The target was Regulation of nuclear pre-mRNA domain containing 1B, a bilaterian protein, in a sequence that may represent a single domain. Its binding site was largely helical, with a hydrophobic, aromatic-rich surface bordered by lysines, arginines and a loop offering backbone hydrogen bonds.

Target sequence: MSSFSESALEKKLSELSNSQQSVQTLSLWLIHHRKHAGPIVSVWHRELRKAKSNRKLTFLYLANDVIQNSKRKGPEFTREFESVLVDAFSHVARKAKFRIDDTKKRKRLLISFYMIKNWVFPVSS

Starting minibinder, 67 residues: MTDEEFVDKLFLDKKFRKLFLNGFNPEFGKAYKEYLKEKGPKTDEEEREASVEFMEIMGEKKAKKLQ

Folding the sequences together gives this model.
């Protein structure tokens, strides 16, 4: 089992592919190092923002896998990803190339999104 | 600005939409999976519209809780 360093994580993130095996492999390594969750999430967020647009969604899948599979081990990743996920999703969405054509449908979806976004990403309280 | 871009991506990108609705809150995700099973969409277009309807239903539920 390799030791944790931020440079090791940067390298692993640069090698991350969109395959389920790639995501799960890195996820397991991160969960093994969960006492470093703060630095891990910080590096993950920075590298997400730097990544090419076609890779950013894969970073979000990684975060999801880590959060869901780390719950058995402790709350560290859930706590660190909390509130960061809204910013991360917003960043990935800003790279969208397409818009909804129907103004009324877009407005209805905005209202629904506003009402549910914090329900989808619960905070500890 | 950013909320408009967010909803554009939710509407147009199936993987982004499903990760958002399904991946992070287990109780919310369970409700979403059950809704899709009940609606039985057969195409990507039908699944997109069912997902938008689900968001509206859940948004209305949240709004009623706030009143």
């Amino acid at each position: 089992m390799s030791s944790f360093s931020e440079s090791a994580l940067e390298k692993k993130l640069s090698e991350l592919s969109n395959s389920q095996q790639s995501v799960q492999t890195l996820s397991l390594w991160l969960i093994h190092h969960r006492k470093h969750a703060g630095p891990i999430v910080s590096v993950w967020h920075r590298e997400l923002r730097k990544a090419k647009s076609n890779r950013k969604l894969t970073f979000l899948y990684l975060a999801n896998d880590v959060i869901q599979n780390s719950k058995r081990k402790g709350p560290e990743f859930t706590r660190e990803f909390e509130s960061v996920l809204v910013d991360a999703f917003s960043h990935v969405a800003r790279k969208a190339k397409f818009r909804i054509d129907d103004t009324k449908k877009r407005k209805r979806l905005l209202i629904s999104f506003y009402m549910i976004k914090n329900w989808v990403f619960p905070v500890s309280s | 600005m950013t909320d408009e871009e967010f909803v554009d991506k939710l509407f147009l990108d199936k993987k982004f939409r499903k990760l958002f609705l399904n991946g992070f809150n287990p109780e919310f995700g369970k409700a979403y999976k059950e809704y899709l099973k009940e609606k039985g969409p057969k195409t990507d277009e039908e699944e997109r519209e069912a997902s938008v309807e689900f968001m509206e239903i859940m948004g209305e539920k949240k709004a009623k809780k706030l009143q």

In the starting complex, binder Phe6, Phe16, Leu19, Phe20 and Phe24 gathered around target Phe89. Acidic side chains on the binder's first helix paired with target Arg106 and Lys117, while its fourth helix ran past target Leu109, Ile116 and Trp119. All structures and binding outcomes were computed, and none was measured. Each variant was built on the best design so far, called the baseline, and compared with it.

The first variant, p.Asp8Glu + p.Gly23Leu, pushed predicted binding sharply downward and was dropped. Binder Asp8 had formed a salt bridge with target Arg106 and a hydrogen bond to the Ile100 backbone, while the backbone of binder Gly23 had bonded to target Gln68. The variant could not be placed reliably on the target. Leucine may have strained a loop that needed glycine's flexibility, although the longer acid could also have contributed.

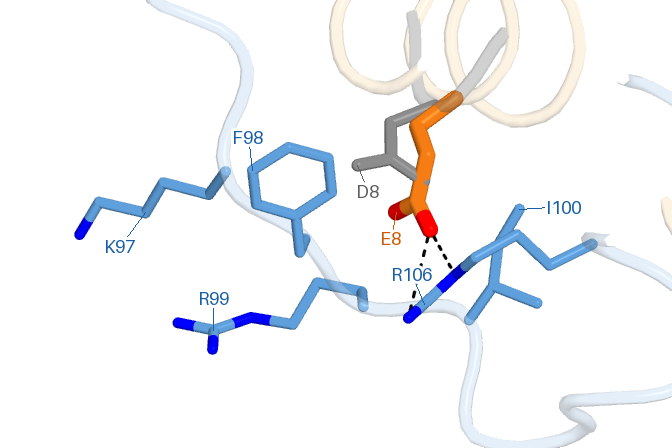
The p.Asp8Glu mutation (old side chain gray, new orange) is shown with target Arg99, Ile100 and Arg106 (blue). Dashes in these pictures mark polar contacts in a single prediction; the text follows the consensus of the predictions, so the two can differ.

In the models, p.Leu12Asn + p.Phe24Ile seemed to help binding, and it became the baseline. Binder Leu12 had rested against target Phe98 and Arg99; asparagine stayed against Phe98 and hydrogen-bonded to its backbone, plausibly a better match for that loop. Binder Ile24 kept target Phe89 and Phe121 but traded Asn64, Ile67 and Leu85 for Val120. The backbone of binder Gly23 also gained a bond to target Asn64. Neither mutation could be credited alone.

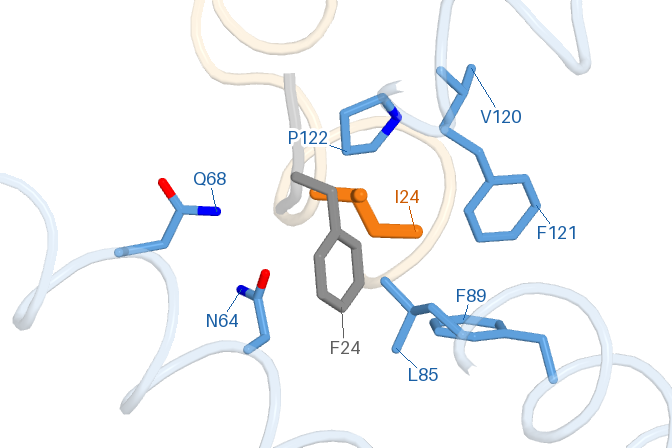
The p.Phe24Ile mutation is shown among target Phe89, Val120 and Phe121.

With p.Glu5Ile engineered into the binder, the target was predicted to find it an essentially unchanged partner, so the baseline stood. Glutamate and isoleucine both lay against target Arg94. The glutamate had made no salt bridge there, which may explain why its charge was dispensable.

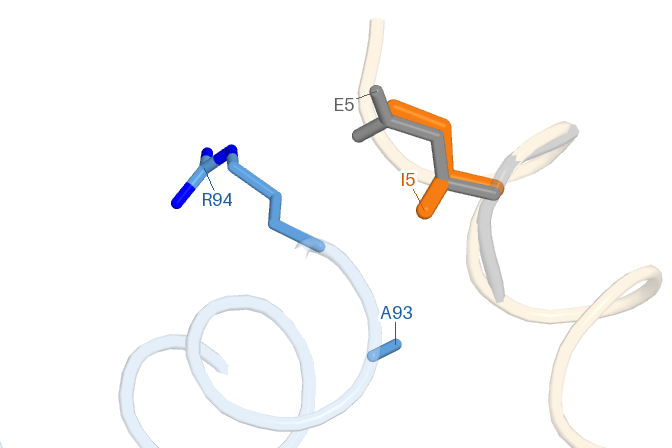
The p.Glu5Ile mutation is shown beside target Ala93 and Arg94.

The pair p.Lys9Ile + p.Asn12Tyr drove computed binding far downward and was discarded. Binder Lys9 had lain along target Ala93 and Ala96, and binder Asn12 had bonded to the backbone of target Phe98. No dependable arrangement emerged for the variant. Tyrosine was unlikely to reproduce the short amide's geometry, and branched isoleucine may have fitted less well than flexible lysine.

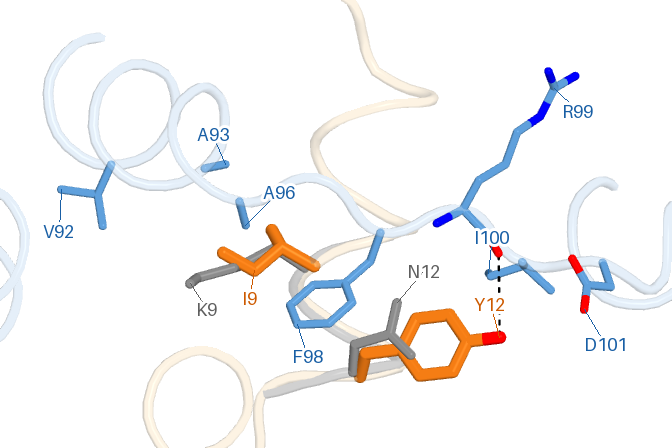
The p.Lys9Ile + p.Asn12Tyr mutations are shown near target Ala93, Ala96 and Phe98.

The prediction for p.Lys9Arg + p.Leu10Ala was that it hurt binding badly, and it was not kept. Binder Arg9 bonded to the backbone of target Val92 but left Ala93, and binder Ala10 lost leucine's marginal contact with target Phe113. The bond from binder Asn12 to target Phe98 also disappeared. The new hydrogen bond apparently did not offset these losses, and alanine may also have loosened the binder's own packing.

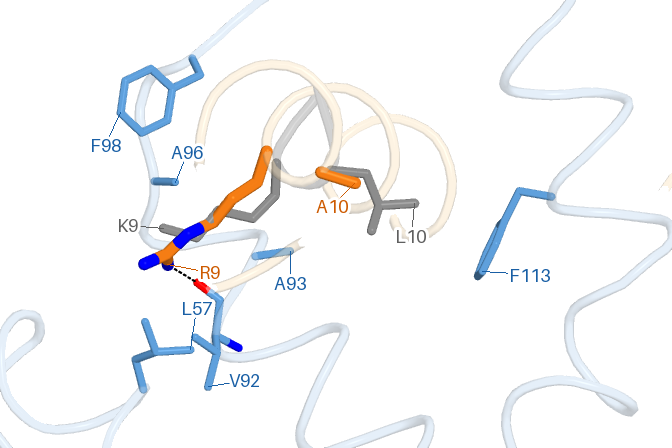
The p.Lys9Arg + p.Leu10Ala mutations are shown with target Val92, Ala96 and Phe113.

Carrying p.Glu5Trp + p.Lys65Met, the binder was expected to be a much looser partner, and the baseline was retained. Binder Glu5 had touched target Arg94, whereas binder Lys65 had only grazed target Trp119. The variant had no trustworthy binding mode, and those peripheral contacts did not explain so large an effect.

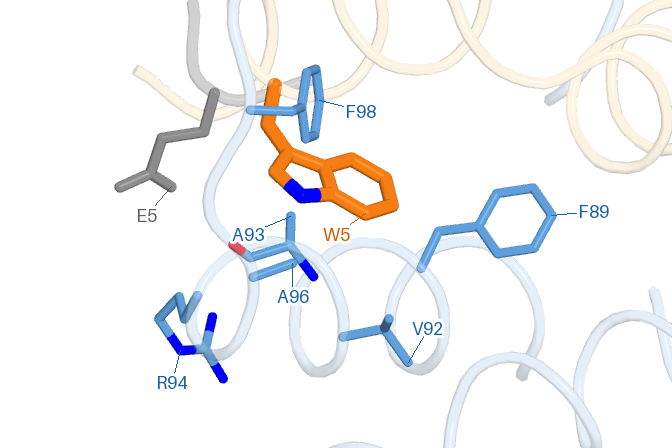
The p.Glu5Trp mutation is shown near target Ala93, Arg94 and Ala96.

Basically, p.Ile24Leu moved predicted binding nowhere, and isoleucine stayed. In the binder's loop, leucine met the same target residues, Phe89, Val120 and Phe121, and kept the backbone hydrogen bond to Gln68. This hydrophobic patch seemed indifferent to where a side chain of that size branched.

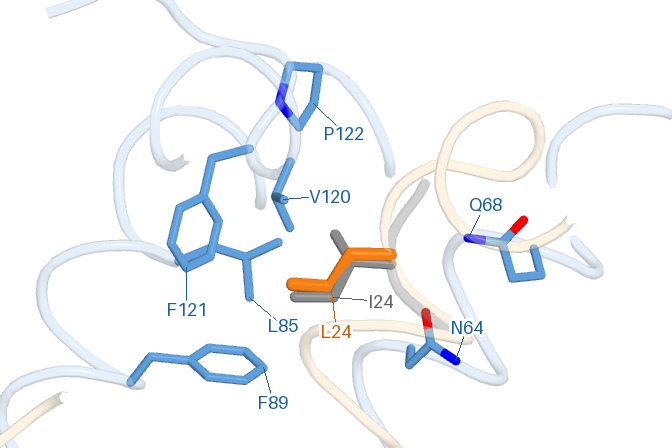
The p.Ile24Leu mutation is shown with target Gln68, Phe89, Val120 and Phe121.

As modelled, p.Asp8Ile + p.Val52Leu seemed to hurt binding and was set aside. Binder Ile8 leaned on target Ala96, Phe98 and Ile100, but its hydrocarbon side chain could neither pair with Arg106 nor bond to the Ile100 backbone. Binder Leu52 touched target Leu109 as valine had. The lost polar interactions were therefore the likelier cause, though they were not tested separately.

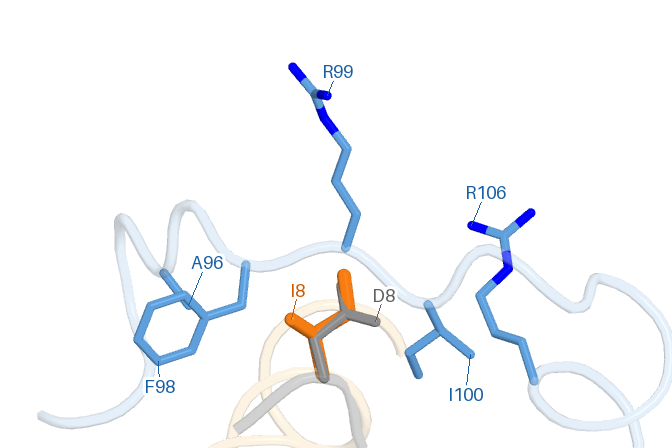
The p.Asp8Ile mutation is shown with target Phe98, Ile100 and Arg106.

Introducing p.Asp8Glu + p.Ile24Phe gave the target a looser predicted partner, leaving the baseline in place. Binder Glu8 bonded to the backbone of target Arg99 and Ile100 but lost the Arg106 salt bridge, suggesting that the acid's length mattered as well as its charge. Binder Phe24 again reached target Asn64, Ile67 and Leu85, giving up Val120 and the bond to Gln68. Either mutation could have contributed.

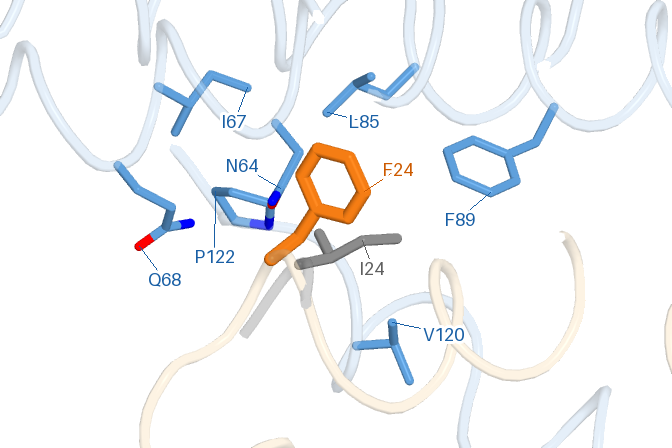
The p.Ile24Phe mutation is shown among target Asn64, Ile67, Leu85 and Phe89.

The combination p.Ile24Val + p.Gly59Arg sent computed binding steeply downward and was dropped. The variant could not be positioned with confidence. Binder Gly59 had been in faint contact with target Ser112, Met115 and Ile116, so arginine may have lacked room. Valine also offered less surface than isoleucine for covering target Phe89 and Phe121.

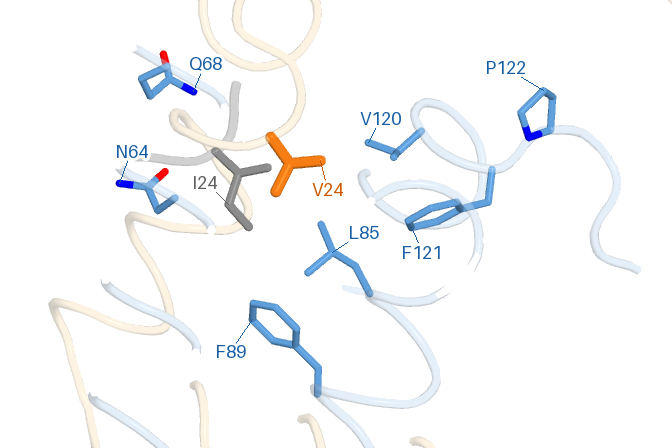
The p.Ile24Val mutation is shown near target Phe89, Val120 and Phe121.

The single mutation p.Ile24Trp was predicted to help binding and was carried into the baseline. Tryptophan retained isoleucine's contacts with target Phe89, Val120 and Phe121 while extending to Ala63, Asn64, Ile67 and Leu85. Its backbone bond to target Gln68 was lost, but binder Asn25 gained one to the backbone of target Val120. The broad indole ring probably helped by spanning a pocket that isoleucine, leucine and phenylalanine had each covered only in part.

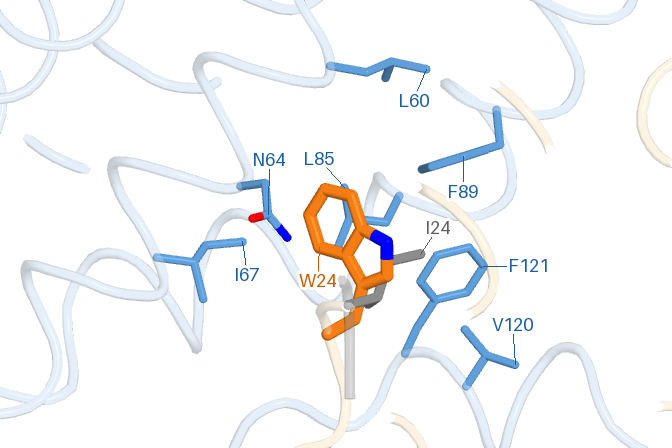
The p.Ile24Trp mutation is shown among target Asn64, Ile67, Leu85, Phe89 and Phe121.

With p.Glu5Gln + p.Pro26Tyr added, the binder was modelled as a tighter partner, and both mutations entered the baseline. Binder Gln5 lay against target Arg94 as glutamate had. Binder Pro26 had brushed target Lys71, and tyrosine made no lasting contact. The contacts did not account for the gain; an effect on the binder's third helix, where the proline had sat, was one possibility.

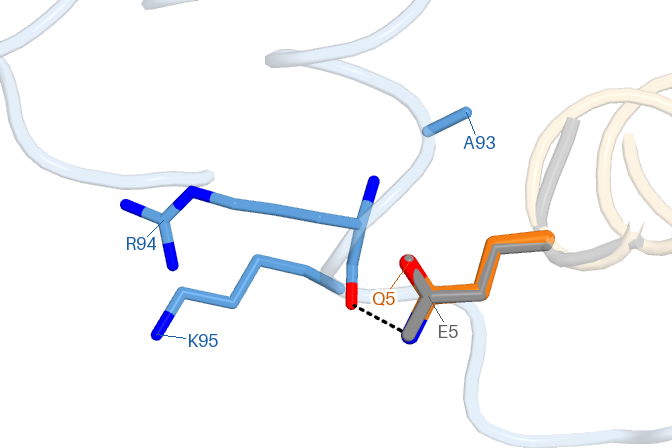
The p.Glu5Gln mutation is shown beside target Ala93, Arg94 and Lys95.

On its own, p.Met58Trp pushed predicted binding far downward and was not adopted. Binder Met58, in the fourth helix, had rested on target Trp119, and its replacement left no reliable complex. A rigid, bulky indole may have been unable to settle where flexible methionine had fitted.

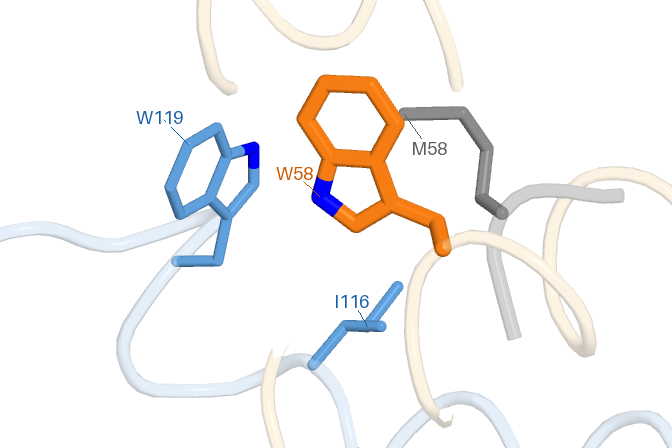
The p.Met58Trp mutation is shown with target Ile116 and Trp119.

By computation, p.Lys15Trp + p.Asn25Trp appeared to harm binding severely, so the baseline held. Binder Lys15 had contacted target Leu57, and binder Asn25 had sat against target Val120, bonded backbone to backbone. No credible placement was found for the variant. Either large ring could have crowded the interface, and the second might have distorted the loop carrying binder Trp24.

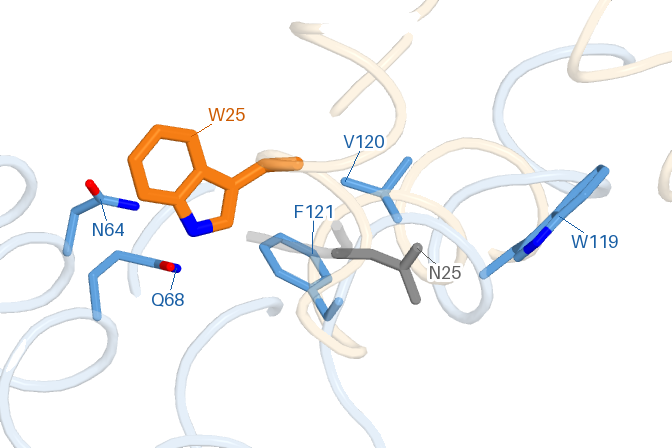
The p.Asn25Trp mutation is shown near target Trp119, Val120 and Phe121, with the variant laid onto the earlier design's pose.

Once p.Asp3Thr was introduced, the target was expected to find the binder a far looser partner, and aspartate was kept. Binder Asp3 had touched target Phe113 and formed a salt bridge with Lys117, whereas threonine held no persistent contact. Distant binder Lys61 also lost target Trp119. The charge pair probably helped to anchor the start of the first helix.

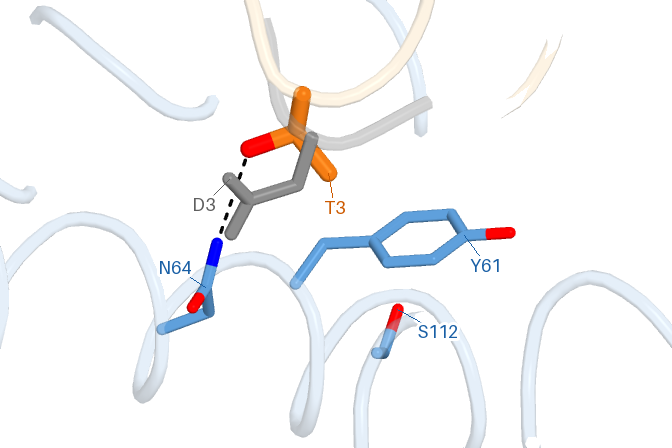
The p.Asp3Thr mutation is shown with target Tyr61, Asn64 and Ser112, with the old binder laid onto the new pose.

Together, p.Phe6Ile + p.Phe28Ile lowered modelled binding greatly and were discarded. Binder Ile6 kept only target Ser90, losing Phe89, Ala93 and Phe113. Binder Ile28 no longer reached target Ile116, Trp119 or Val120, and the binder shifted on the target. Hydrophobic character alone seemed insufficient, with the reach of an aromatic ring probably needed at one or both positions.

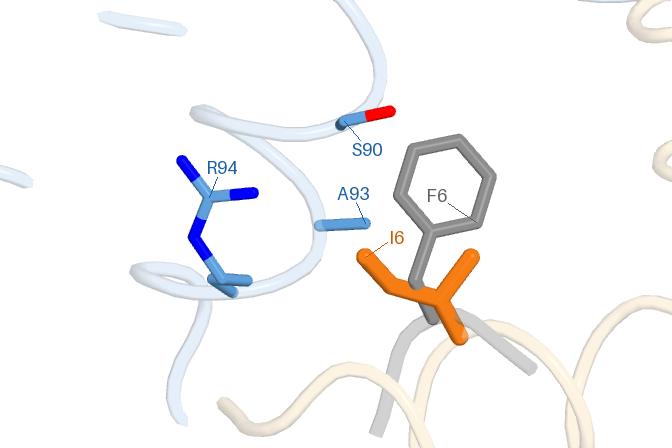
The p.Phe6Ile mutation is shown near target Ser90, Ala93 and Arg94, with the old binder laid onto the new pose.

The models indicated that p.Asp8Asn + p.Lys61Gly hurt binding greatly, and the baseline remained. Binder Asn8 hydrogen-bonded to target Arg106 but lacked the salt bridge and the bond to the Ile100 backbone. Binder Gly61 lost lysine's contact with target Trp119. Both the missing charge and glycine's tendency to destabilize helices were plausible causes.

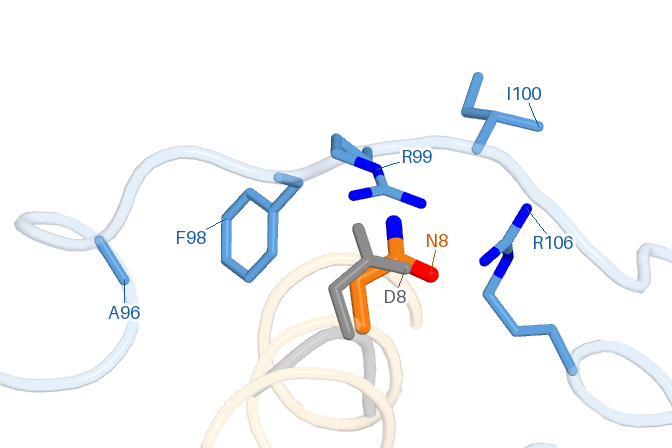
The p.Asp8Asn mutation is shown with target Phe98, Ile100 and Arg106.

Bearing p.Trp24Val + p.Met55Thr, the binder was predicted to be a much weaker partner and was not taken forward. Binder Trp24 had filled the pocket beside target Phe89, and binder Met55 had covered target Leu109, Phe113 and Ile116. The variant's position could not be established. Both mutations removed hydrophobic surface, which probably left these patches poorly covered.

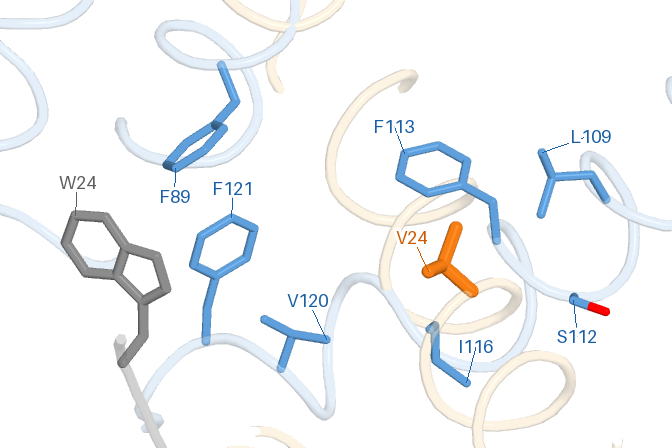
The p.Trp24Val mutation is shown with target Phe89, Val120 and Phe121, with the variant laid onto the earlier design's pose.

The variant p.Leu10Val + p.Met55Phe moved computed binding sharply downward and was dropped. It yielded no dependable complex. Phenylalanine may have been too rigid for the space binder Met55 had occupied against target Leu109, Phe113 and Ile116. Binder Leu10 had scarcely reached target Phe113, but valine there could have weakened the first helix.

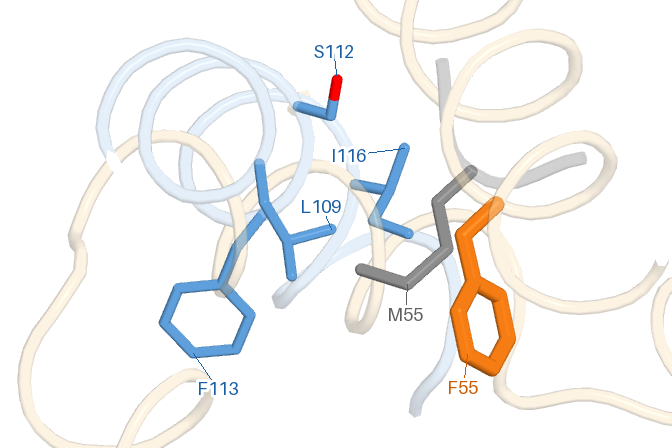
The p.Met55Phe mutation is shown near target Leu109, Phe113 and Ile116, with the variant laid onto the earlier design's pose.

The best design overall differed from the start by p.Glu5Gln + p.Leu12Asn + p.Phe24Trp + p.Pro26Tyr. Its predicted binding was far better than that of the starting minibinder, and its interface was modelled with confidence.

Final sequence: MTDEQFVDKLFNDKKFRKLFLNGWNYEFGKAYKEYLKEKGPKTDEEEREASVEFMEIMGEKKAKKLQ

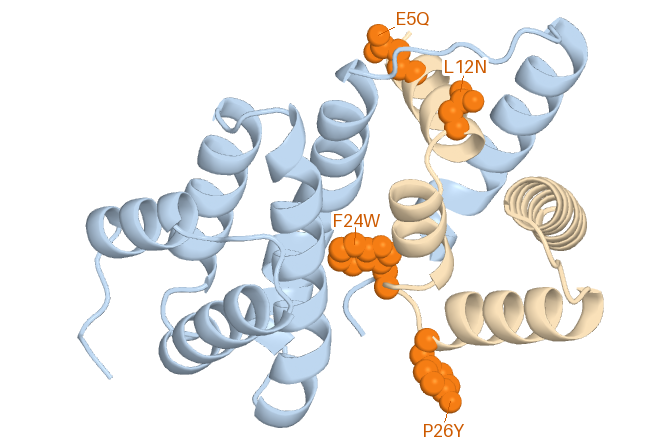
The final complex is shown with the target in pale blue, the binder in pale orange and the side chains that differ from the start as orange spheres.

Overall, the predictions favored a closely fitted hydrophobic core against target Phe89, Phe113, Val120 and Phe121. Tryptophan at binder position 24 gave the only gain traced to a single mutation. Around it, the favored binder kept aromatic Phe6 and Phe28, flexible Met55 and Met58, and glycine at positions 23 and 59, although only Met58 among these was tested alone. Binder Val7, Phe11, Phe16, Leu19 and Phe20 also supplied hydrophobic contacts but were never varied.

At the rim, the predictions favored short polar side chains: binder Asp3 facing target Lys117, binder Asp8 linking target Arg106 and the Ile100 backbone, and binder Asn12 meeting the backbone of target Phe98. The evidence for the last two came from paired mutations. Binder position 5 accepted glutamate, isoleucine or glutamine. The predictions argued against removing the anchoring aspartates, shrinking the core side chains, or adding bulk along the fourth helix and beside binder Trp24. A larger side chain was most clearly favored where the target offered a pocket to receive it.